Design review: a nanobody against archaeal 16S rRNA aminocarboxypropyltransferase

The target, an archaeal 16S rRNA aminocarboxypropyltransferase or possibly one domain of it: MLYGLHKTIPKKNTAVKLSKRGTLRLHERFTKLPRKGIILEPLCGKVLGPEDHSLLLEERGSIVGLDCSWAQIEDSVQQVMKRTRLKARTLPLLLAANPVNWGKPSKLTTAEAIAASLYLVGNEKQARDLLSAFNWGEQFFVLNKEPLDAYKNANSSKELVDLQFEFFNIERPE

The starting nanobody (VHH): QVQLVETGGGLVQPGGSLRLSCTASGFDFSDENMTWYRQAPGKQRELVAVIDSDDDFTNYTDSVRGRFTISRDNTKNMVYLQMNSLKPEDTAVYYCNVEWNKSWGQGTQVTVSS

Computed backbone of the complex, before any changes:
Amino acid sequence: MLYGLHKTIPKKNTAVKLSKRGTLRLHERFTKLPRKGIILEPLCGKVLGPEDHSLLLEERGSIVGLDCSWAQIEDSVQQVMKRTRLKARTLPLLLAANPVNWGKPSKLTTAEAIAASLYLVGNEKQARDLLSAFNWGEQFFVLNKEPLDAYKNANSSKELVDLQFEFFNIERPE
Amino acid sequence: QVQLVETGGGLVQPGGSLRLSCTASGFDFSDENMTWYRQAPGKQRELVAVIDSDDDFTNYTDSVRGRFTISRDNTKNMVYLQMNSLKPEDTAVYYCNVEWNKSWGQGTQVTVSS
Repeated sequence: MLYGLHKTIPKKNTAVKLSKRGTLRLHERFTKLPRKGIILEPLCGKVLGPEDHSLLLEERGSIVGLDCSWAQIEDSVQQVMKRTRLKARTLPLLLAANPVNWGKPSKLTTAEAIAASLYLVGNEKQARDLLSAFNWGEQFFVLNKEPLDAYKNANSSKELVDLQFEFFNIERPE
Repeated sequence: QVQLVETGGGLVQPGGSLRLSCTASGFDFSDENMTWYRQAPGKQRELVAVIDSDDDFTNYTDSVRGRFTISRDNTKNMVYLQMNSLKPEDTAVYYCNVEWNKSWGQGTQVTVSS
């Protein structure tokens, strides 16, 4: 089950558009969120990885996307973590394909973040179906094909961290 | 039904200028971000510029930054692309669109050649 948590969201937000299509549920209150699964939190220290496959696939855990406008409210996130069994995860580096931030690492829309999470746990069909609502949706998978496939097949969060450095070729200056 | 009509293309010499226009209908134009894309022969369509619905935010692909300016007129349901200092690599068919629409207009051809 796909969920979006928001506090204030413009009509043009990708999570709002997906909610109107019936592909995710959009909530303003953390008490309405599912009790089991992951919540995508960009500032947490734990990367979504193969350890999460059982939770999302076998235990049928949900994926909860955070709207960026409320992500700065740390108390709200802490309350979510205390009241649910949701595990906070961040995504490995991927390039945005949405028009506002295309080509920028870590600037994913909520729709992109949820689709990447689905891809990483092996639900590629649902990931593509989710982004099919947007004319740039296929480009997200084209742009990130190599990193997405490598991250999906990684054996640990440590390996994922190492892969990020390899794909984004971030060199420490001399 | 969404309709997108691009105009303003043509043949120009390097260093020249063109102004593209896009008339949009079939949706609430003032609520939507609008984008310009381009497609050169044998290449995938690529994003060129985006403008948000409130005219507060614009962004550009690196190869056109500082040379191209996107703008909009919500009263006329139009989006524009002012293209200055044109280069041969800007040669392409240019399209406007809104992100959820998967149909494309005919586009307008821009050719930059001596």

Residues are numbered sequentially along each chain, not by an antibody scheme. The site on the target has three parts: a basic stretch with Lys11, Lys12, Lys17 and Arg21, a loop presenting Pro99, Val100 and Trp102, and the segment from Ser132 to Trp136.

At the start, binder Glu32 and Asp54 form salt bridges with target Lys17 and Lys12, respectively. Binder Thr35, Leu47, Val50 and Phe57 lie against the target's Pro99 loop, while CDR3 hydrogen-bonds to target Ser132, Asn135 and Trp136.

All structures and outcomes here are computed predictions, judged at the interface, and none is measured. Each design is made from, and compared with, the best one so far, called the reference.

1. S53P ranks lower than the starting design, which remains the reference. Binder Ser53, in CDR2, hydrogen-bonds to target Lys12, and with proline the nanobody cannot be placed reliably. Proline removes the hydroxyl and restricts the backbone, either of which could account for the loss.

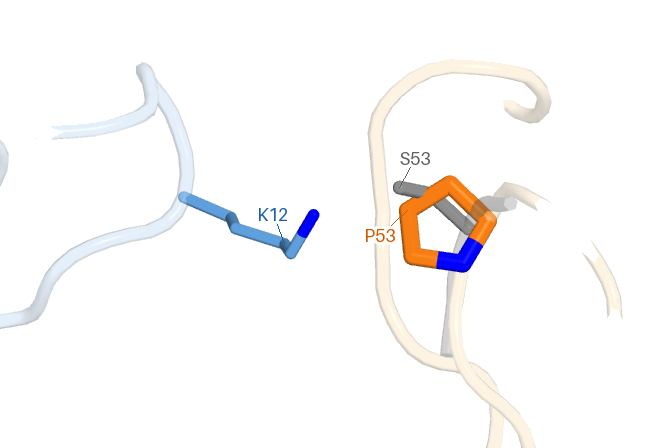
S53P laid onto the earlier design's pose near target Lys12, with the old side chain gray, the new one orange and the target's residues blue. Only one of the repeated predictions is pictured each time, with dashes for its possible hydrogen bonds; a bond that most other predictions lack is treated as absent in the text.

2. D28T, D55G and K102L together are predicted to bind far better, and all three pass into the new reference. Binder positions 28 (CDR1) and 55 (CDR2) have no consistent target contact before or after. In CDR3, Lys102 hydrogen-bonds to the backbone of target Ser132, whereas Leu102 rests against target Phe134 and Asn135. A nonpolar side chain beside an aromatic ring is a plausible source of the gain, but its share cannot be separated from that of the other two mutations.

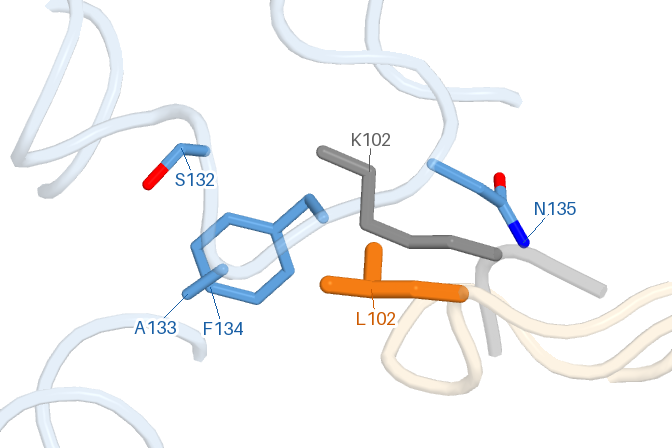
K102L with target Ser132, Ala133, Phe134 and Asn135.

3. With D31E, N33V and V50L, the nanobody is expected to be a much weaker binder. In the reference, Asp31 of CDR1 lies against target Lys11 and forms a salt bridge with it, binder Asn33 grazes target Val100, and Val50 of CDR2 sits on target Pro99. The mutant has no dependable binding geometry. Glutamate and leucine keep the original chemistry but add length, so a poorer fit is possible, although no single mutation can be blamed.

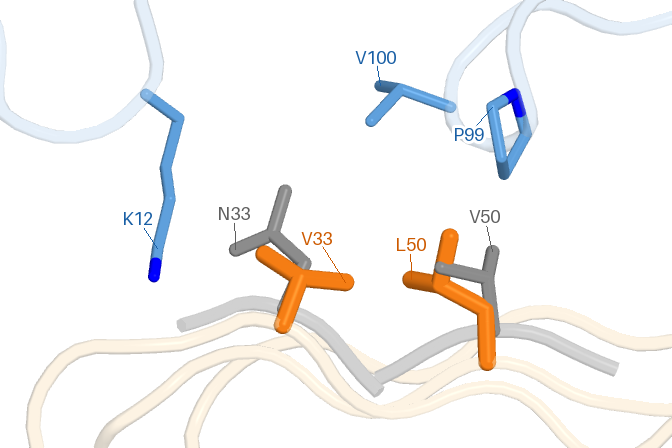
V50L and N33V with target Lys12, Pro99 and Val100.

4. The combination of D31H, V98A and L102T is far inferior by the score. Histidine removes the charge that pairs with target Lys11, and threonine offers less nonpolar surface to target Phe134. Alanine shortens binder Val98, a CDR3 residue whose backbone hydrogen-bonds to target Asn135. Any of these could matter, and the modelled complex is too uncertain to distinguish them.

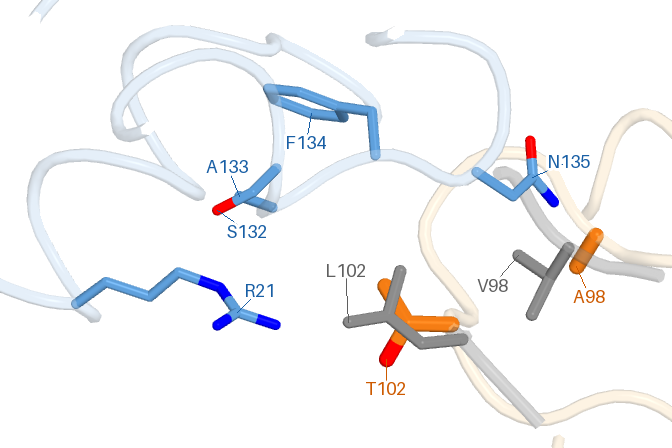
L102T and V98A with target Arg21 and Ser132 through Asn135.

5. E99N is predicted to be strongly deleterious. Binder Glu99, in CDR3, lies against target Phe134, bonds through its backbone to target Asn135 and hydrogen-bonds to target Trp136. No convincing placement emerges with asparagine. The shorter, neutral side chain may fail to reach the tryptophan, which could also unsettle the backbone pairing.

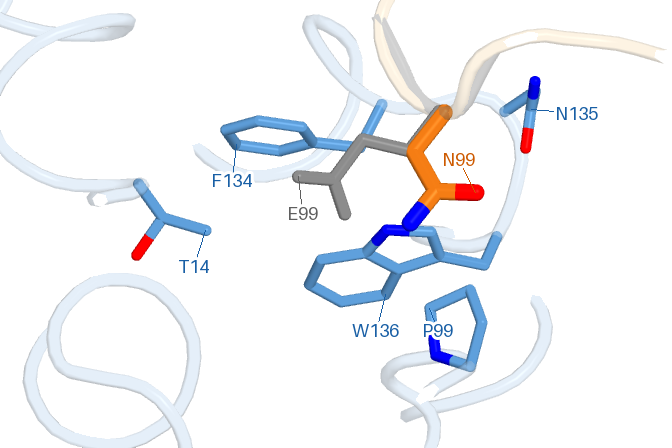
E99N laid onto the earlier design's pose, with target Thr14, Pro99, Phe134, Asn135 and Trp136.

6. L102R ranks far lower than the reference. The leucine that covers target Phe134 and Asn135 gives way to a long, charged side chain, and the nanobody's position becomes uncertain. This single mutation shows that binder position 102 matters to the prediction. It suggests that a compact hydrocarbon suits this patch better than a positive charge, which fits the lysine replacement in design 2.

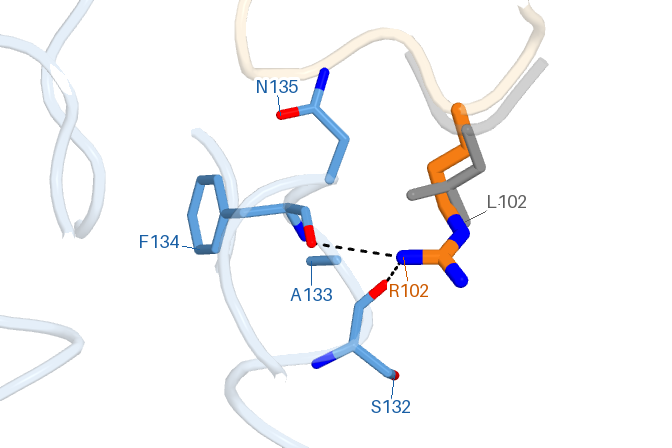
L102R beside target Ser132, Ala133, Phe134 and Asn135.

7. The N101T design is predicted to bind much worse. Binder Asn101, in CDR3, hydrogen-bonds to target Asn135 through its backbone, which threonine could in principle also do, yet no reliable complex results. The contacts do not explain this. One possibility is that asparagine allows a loop conformation that a β-branched residue resists.

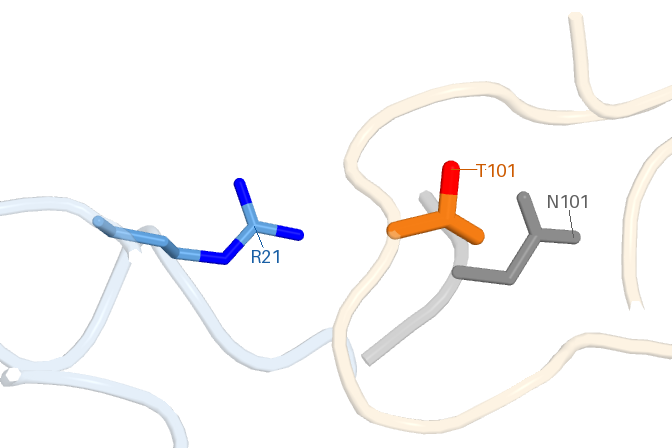
N101T with target Arg21.

8. D52T is predicted to be beneficial, and it joins the three mutations from design 2 in the reference. Neither aspartate nor threonine at this CDR2 position keeps a contact with the target, so the interface offers no direct explanation. An effect on loop shape or local charge is conceivable.

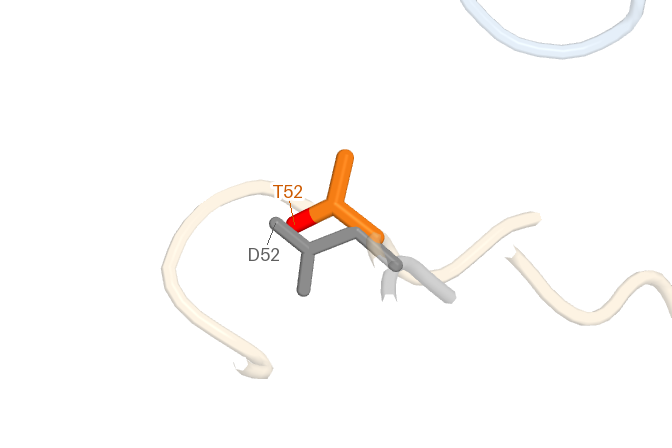
D52T, with no target residue close enough to be drawn.

9. Combining N33E, E99L and L102Y gives a design that ranks far lower. Binder Asn33, which only brushes target Lys12 and Val100, gives way to a charged residue. Leucine at binder position 99 has no side-chain acceptor for target Trp136, and tyrosine puts a bulky ring where leucine meets target Phe134. The predicted arrangement is unreliable, so the cause stays open, though both CDR3 positions have already proved sensitive alone.

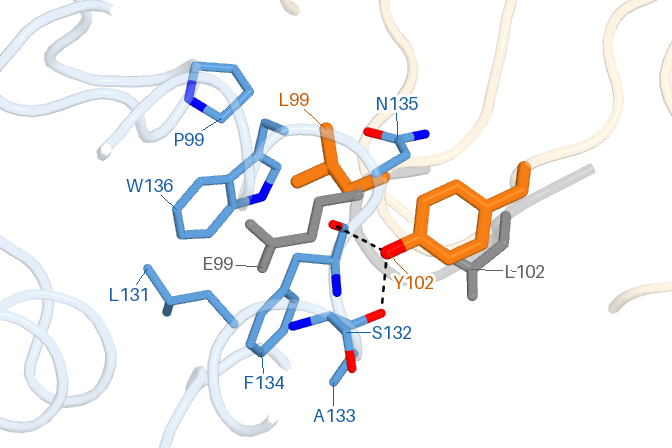
E99L and L102Y with target Pro99 and Leu131 through Trp136.

10. T28D, N101D and L102S are expected to make a far weaker binder. The first mutation restores the starting aspartate at a position with no lasting target contact. The others add a charge to a residue whose backbone bonds to target Asn135 and remove most of the hydrocarbon facing target Phe134. Lost packing is a reasonable suspect, but the mutations are confounded and the model settles on no clear binding mode.

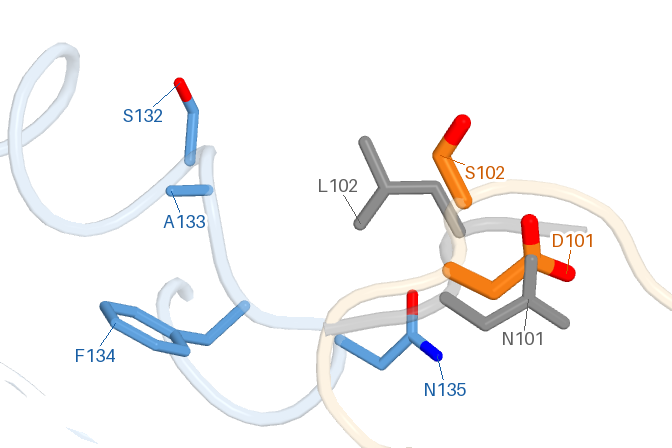
L102S and N101D with target Ser132 through Asn135.

11. On its own, V98A is far inferior by the score. The backbone hydrogen bond to target Asn135 survives, and binder Thr35 even gains packing against target Pro99, so the contacts do not account for the drop. Valine may support CDR3 from within the nanobody, where its branched side chain would favor an extended backbone. This mutation could have been enough to lower design 4.

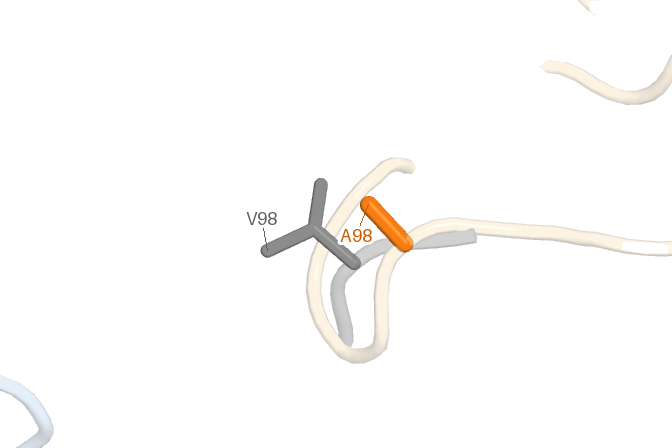
V98A, with no target residue near enough to appear.

12. A design carrying F57Y, N101D and L102S is predicted to bind far worse. Binder Phe57, in CDR2, leans on target Val100, and tyrosine adds a hydroxyl to that ring. The new contacts cannot be read with any assurance. Because design 10 shares both CDR3 mutations and fares similarly, this result says little about the tyrosine itself.

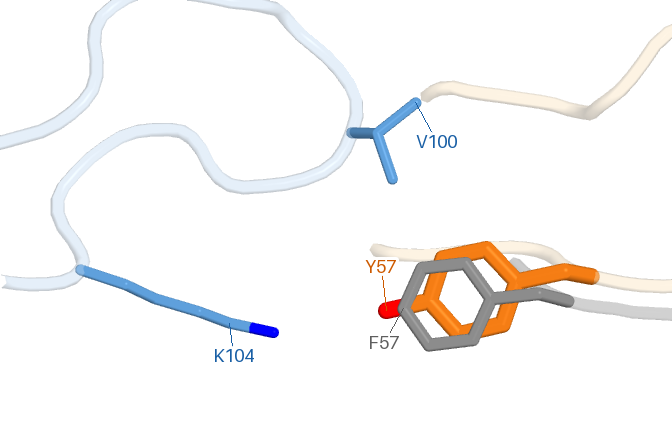
F57Y with target Val100 and Lys104.

13. T35N ranks lower than the reference. Binder Thr35, in CDR1, makes only marginal contact with target Pro99, while asparagine packs against it, and binder Thr61 gains contact with target Trp102. The added contact brings no benefit, perhaps because an amide gives up water beside the nonpolar proline ring without finding a hydrogen-bond partner.

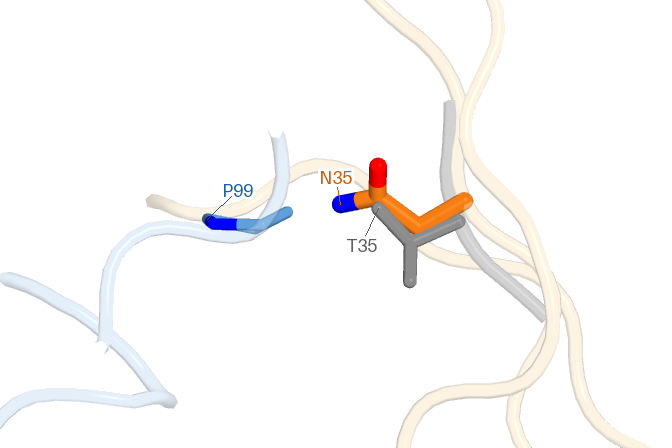
T35N beside target Pro99.

14. T35L is predicted to be neutral, and the reference keeps threonine. Leucine also packs against target Pro99. Elsewhere, binder Tyr37 gains packing with target Asn135, binder Glu99 shifts its packing from target Phe134 to Pro99, and binder Val50 loses its packing with target Val100. A nonpolar side chain seems better tolerated here than an amide, but the gains and losses may cancel.

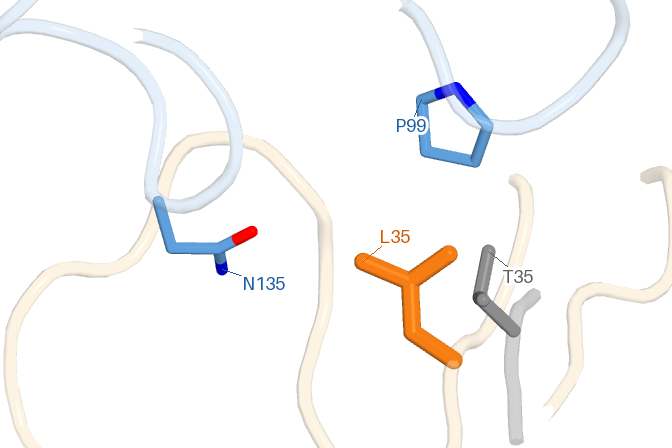
T35L with target Pro99 and Asn135.

15. Together, S53R, E99L and N101D are predicted to be highly deleterious. Binder Ser53 now only skims target Lys12, and arginine would bring a like charge near that lysine. The other two mutations alter CDR3 residues that bond to target Asn135, including the glutamate that also reaches target Trp136. Charge repulsion and lost hydrogen bonding are both plausible, but there is no trustworthy complex in which to check them.

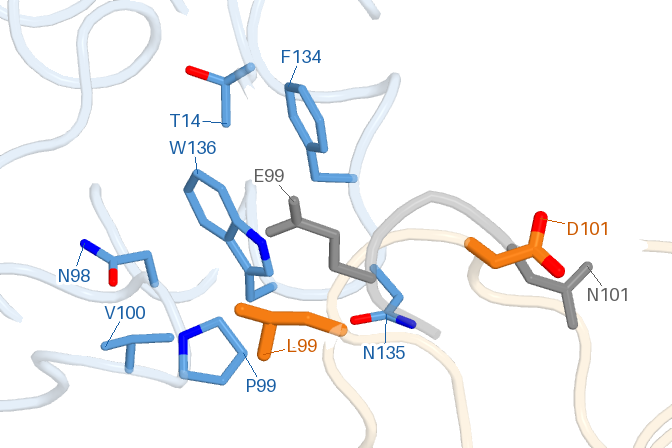
E99L and N101D laid onto the earlier design's pose, with target residues including Pro99, Phe134, Asn135 and Trp136.

16. With V50W, N97T and E99N, the design ranks much lower. Binder Val50 fits against target Pro99 and Val100, where tryptophan may be too large, and Asn97 of CDR3 has only a glancing contact with target Asn135. The mutant's orientation on the target is unresolved. Since E99N alone causes a large drop in design 5, the other two mutations cannot be judged.

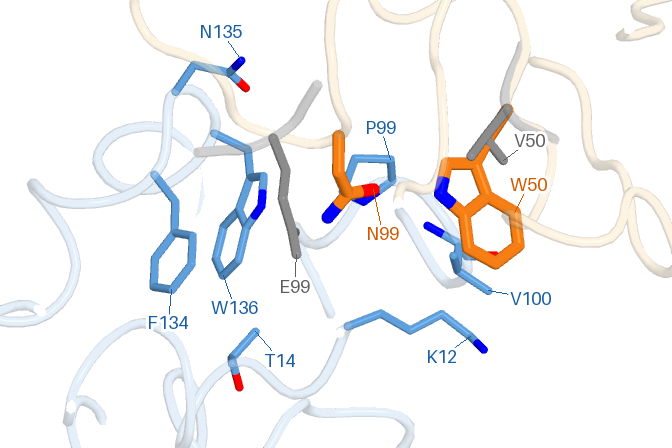
E99N and V50W laid onto the earlier design's pose, with target residues including Pro99, Val100 and Phe134 through Trp136.

17. W100M is expected to give a stronger binder and is carried into the reference. Binder Trp100, in CDR3, packs only against target Lys17. Methionine keeps that contact and also reaches target Arg21, Ala133 and Phe134, while binder Glu99 gains a salt bridge with target Lys17. A flexible, nonpolar chain probably fits between these residues more readily than a rigid indole, and it may leave room for the charge pair to form.

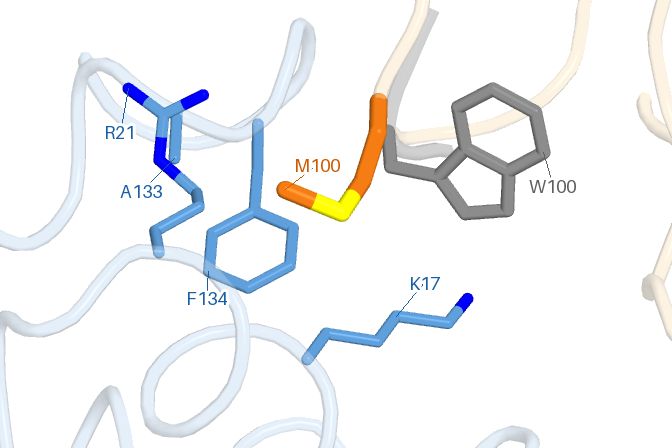
W100M with target Lys17, Arg21, Ala133 and Phe134.

18. N59S ranks about level with the reference and is not kept. Binder Asn59, in CDR2, hydrogen-bonds to the backbone of target Val100 in the starting design, but by now it has only faint contact with target Val100 and Lys104. Serine keeps just the light touch on the valine. There appears to be little here for a smaller polar residue to lose.

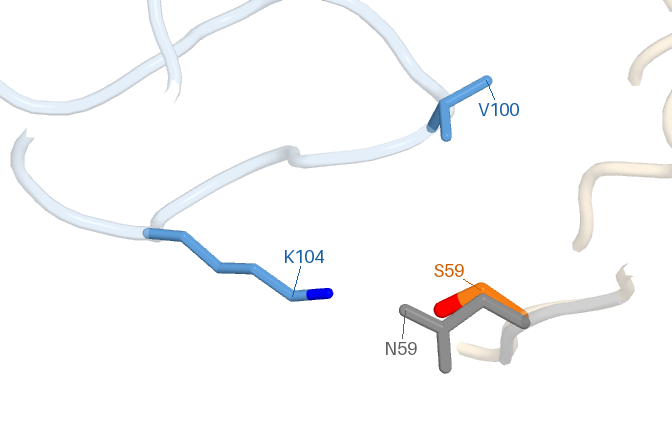
N59S with target Val100 and Lys104.

The best design overall is design 17, which carries D28T, D52T, D55G, W100M and K102L. It ranks far higher than the start, and its interface is predicted with moderate confidence.

Its sequence: QVQLVETGGGLVQPGGSLRLSCTASGFTFSDENMTWYRQAPGKQRELVAVITSDGDFTNYTDSVRGRFTISRDNTKNMVYLQMNSLKPEDTAVYYCNVEMNLSWGQGTQVTVSS

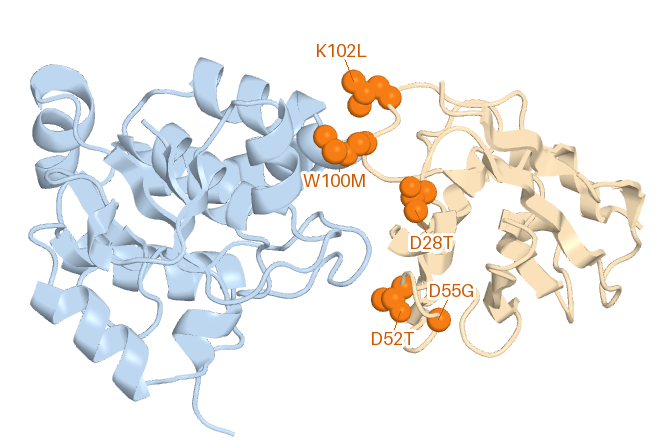
The whole final complex, with the target pale blue, the binder pale orange and the side chains that differ from the start as orange spheres.

Against this target, the predictions favor an interface built on binder residues 98 to 102 of CDR3. Val98, Glu99 and Asn101 hold target Asn135 through their backbones, yet their side chains matter too, since a single substitution at each is strongly disfavored. Binder position 99 is best served by glutamate, which reaches target Trp136 and Lys17. On either side of Asn101, the predictions prefer nonpolar, nonaromatic side chains: methionine at 100 against target Lys17, Arg21, Ala133 and Phe134, and leucine at 102 against target Phe134 and Asn135.

Around this core, the favored model pairs binder Asp31 and Glu32 with target Lys11 and Lys17. It covers the target's Pro99 loop with the hydrophobic binder residues Leu47, Val50 and Phe57, and sets framework Trp104 against target Asn135. None of these binder positions is tested alone, so they are contacts worth keeping rather than established requirements. Away from direct contact, threonine is favored over aspartate at binder position 52, while Thr28 and Gly55 are supported only in combination with Leu102.

Within the binder, the predictions tolerate leucine at 35 and serine at 59 without rewarding either. They argue against proline at 53, asparagine at 35 and, most strongly, shortening Val98 or Glu99, placing threonine at 101 or replacing Leu102 with arginine.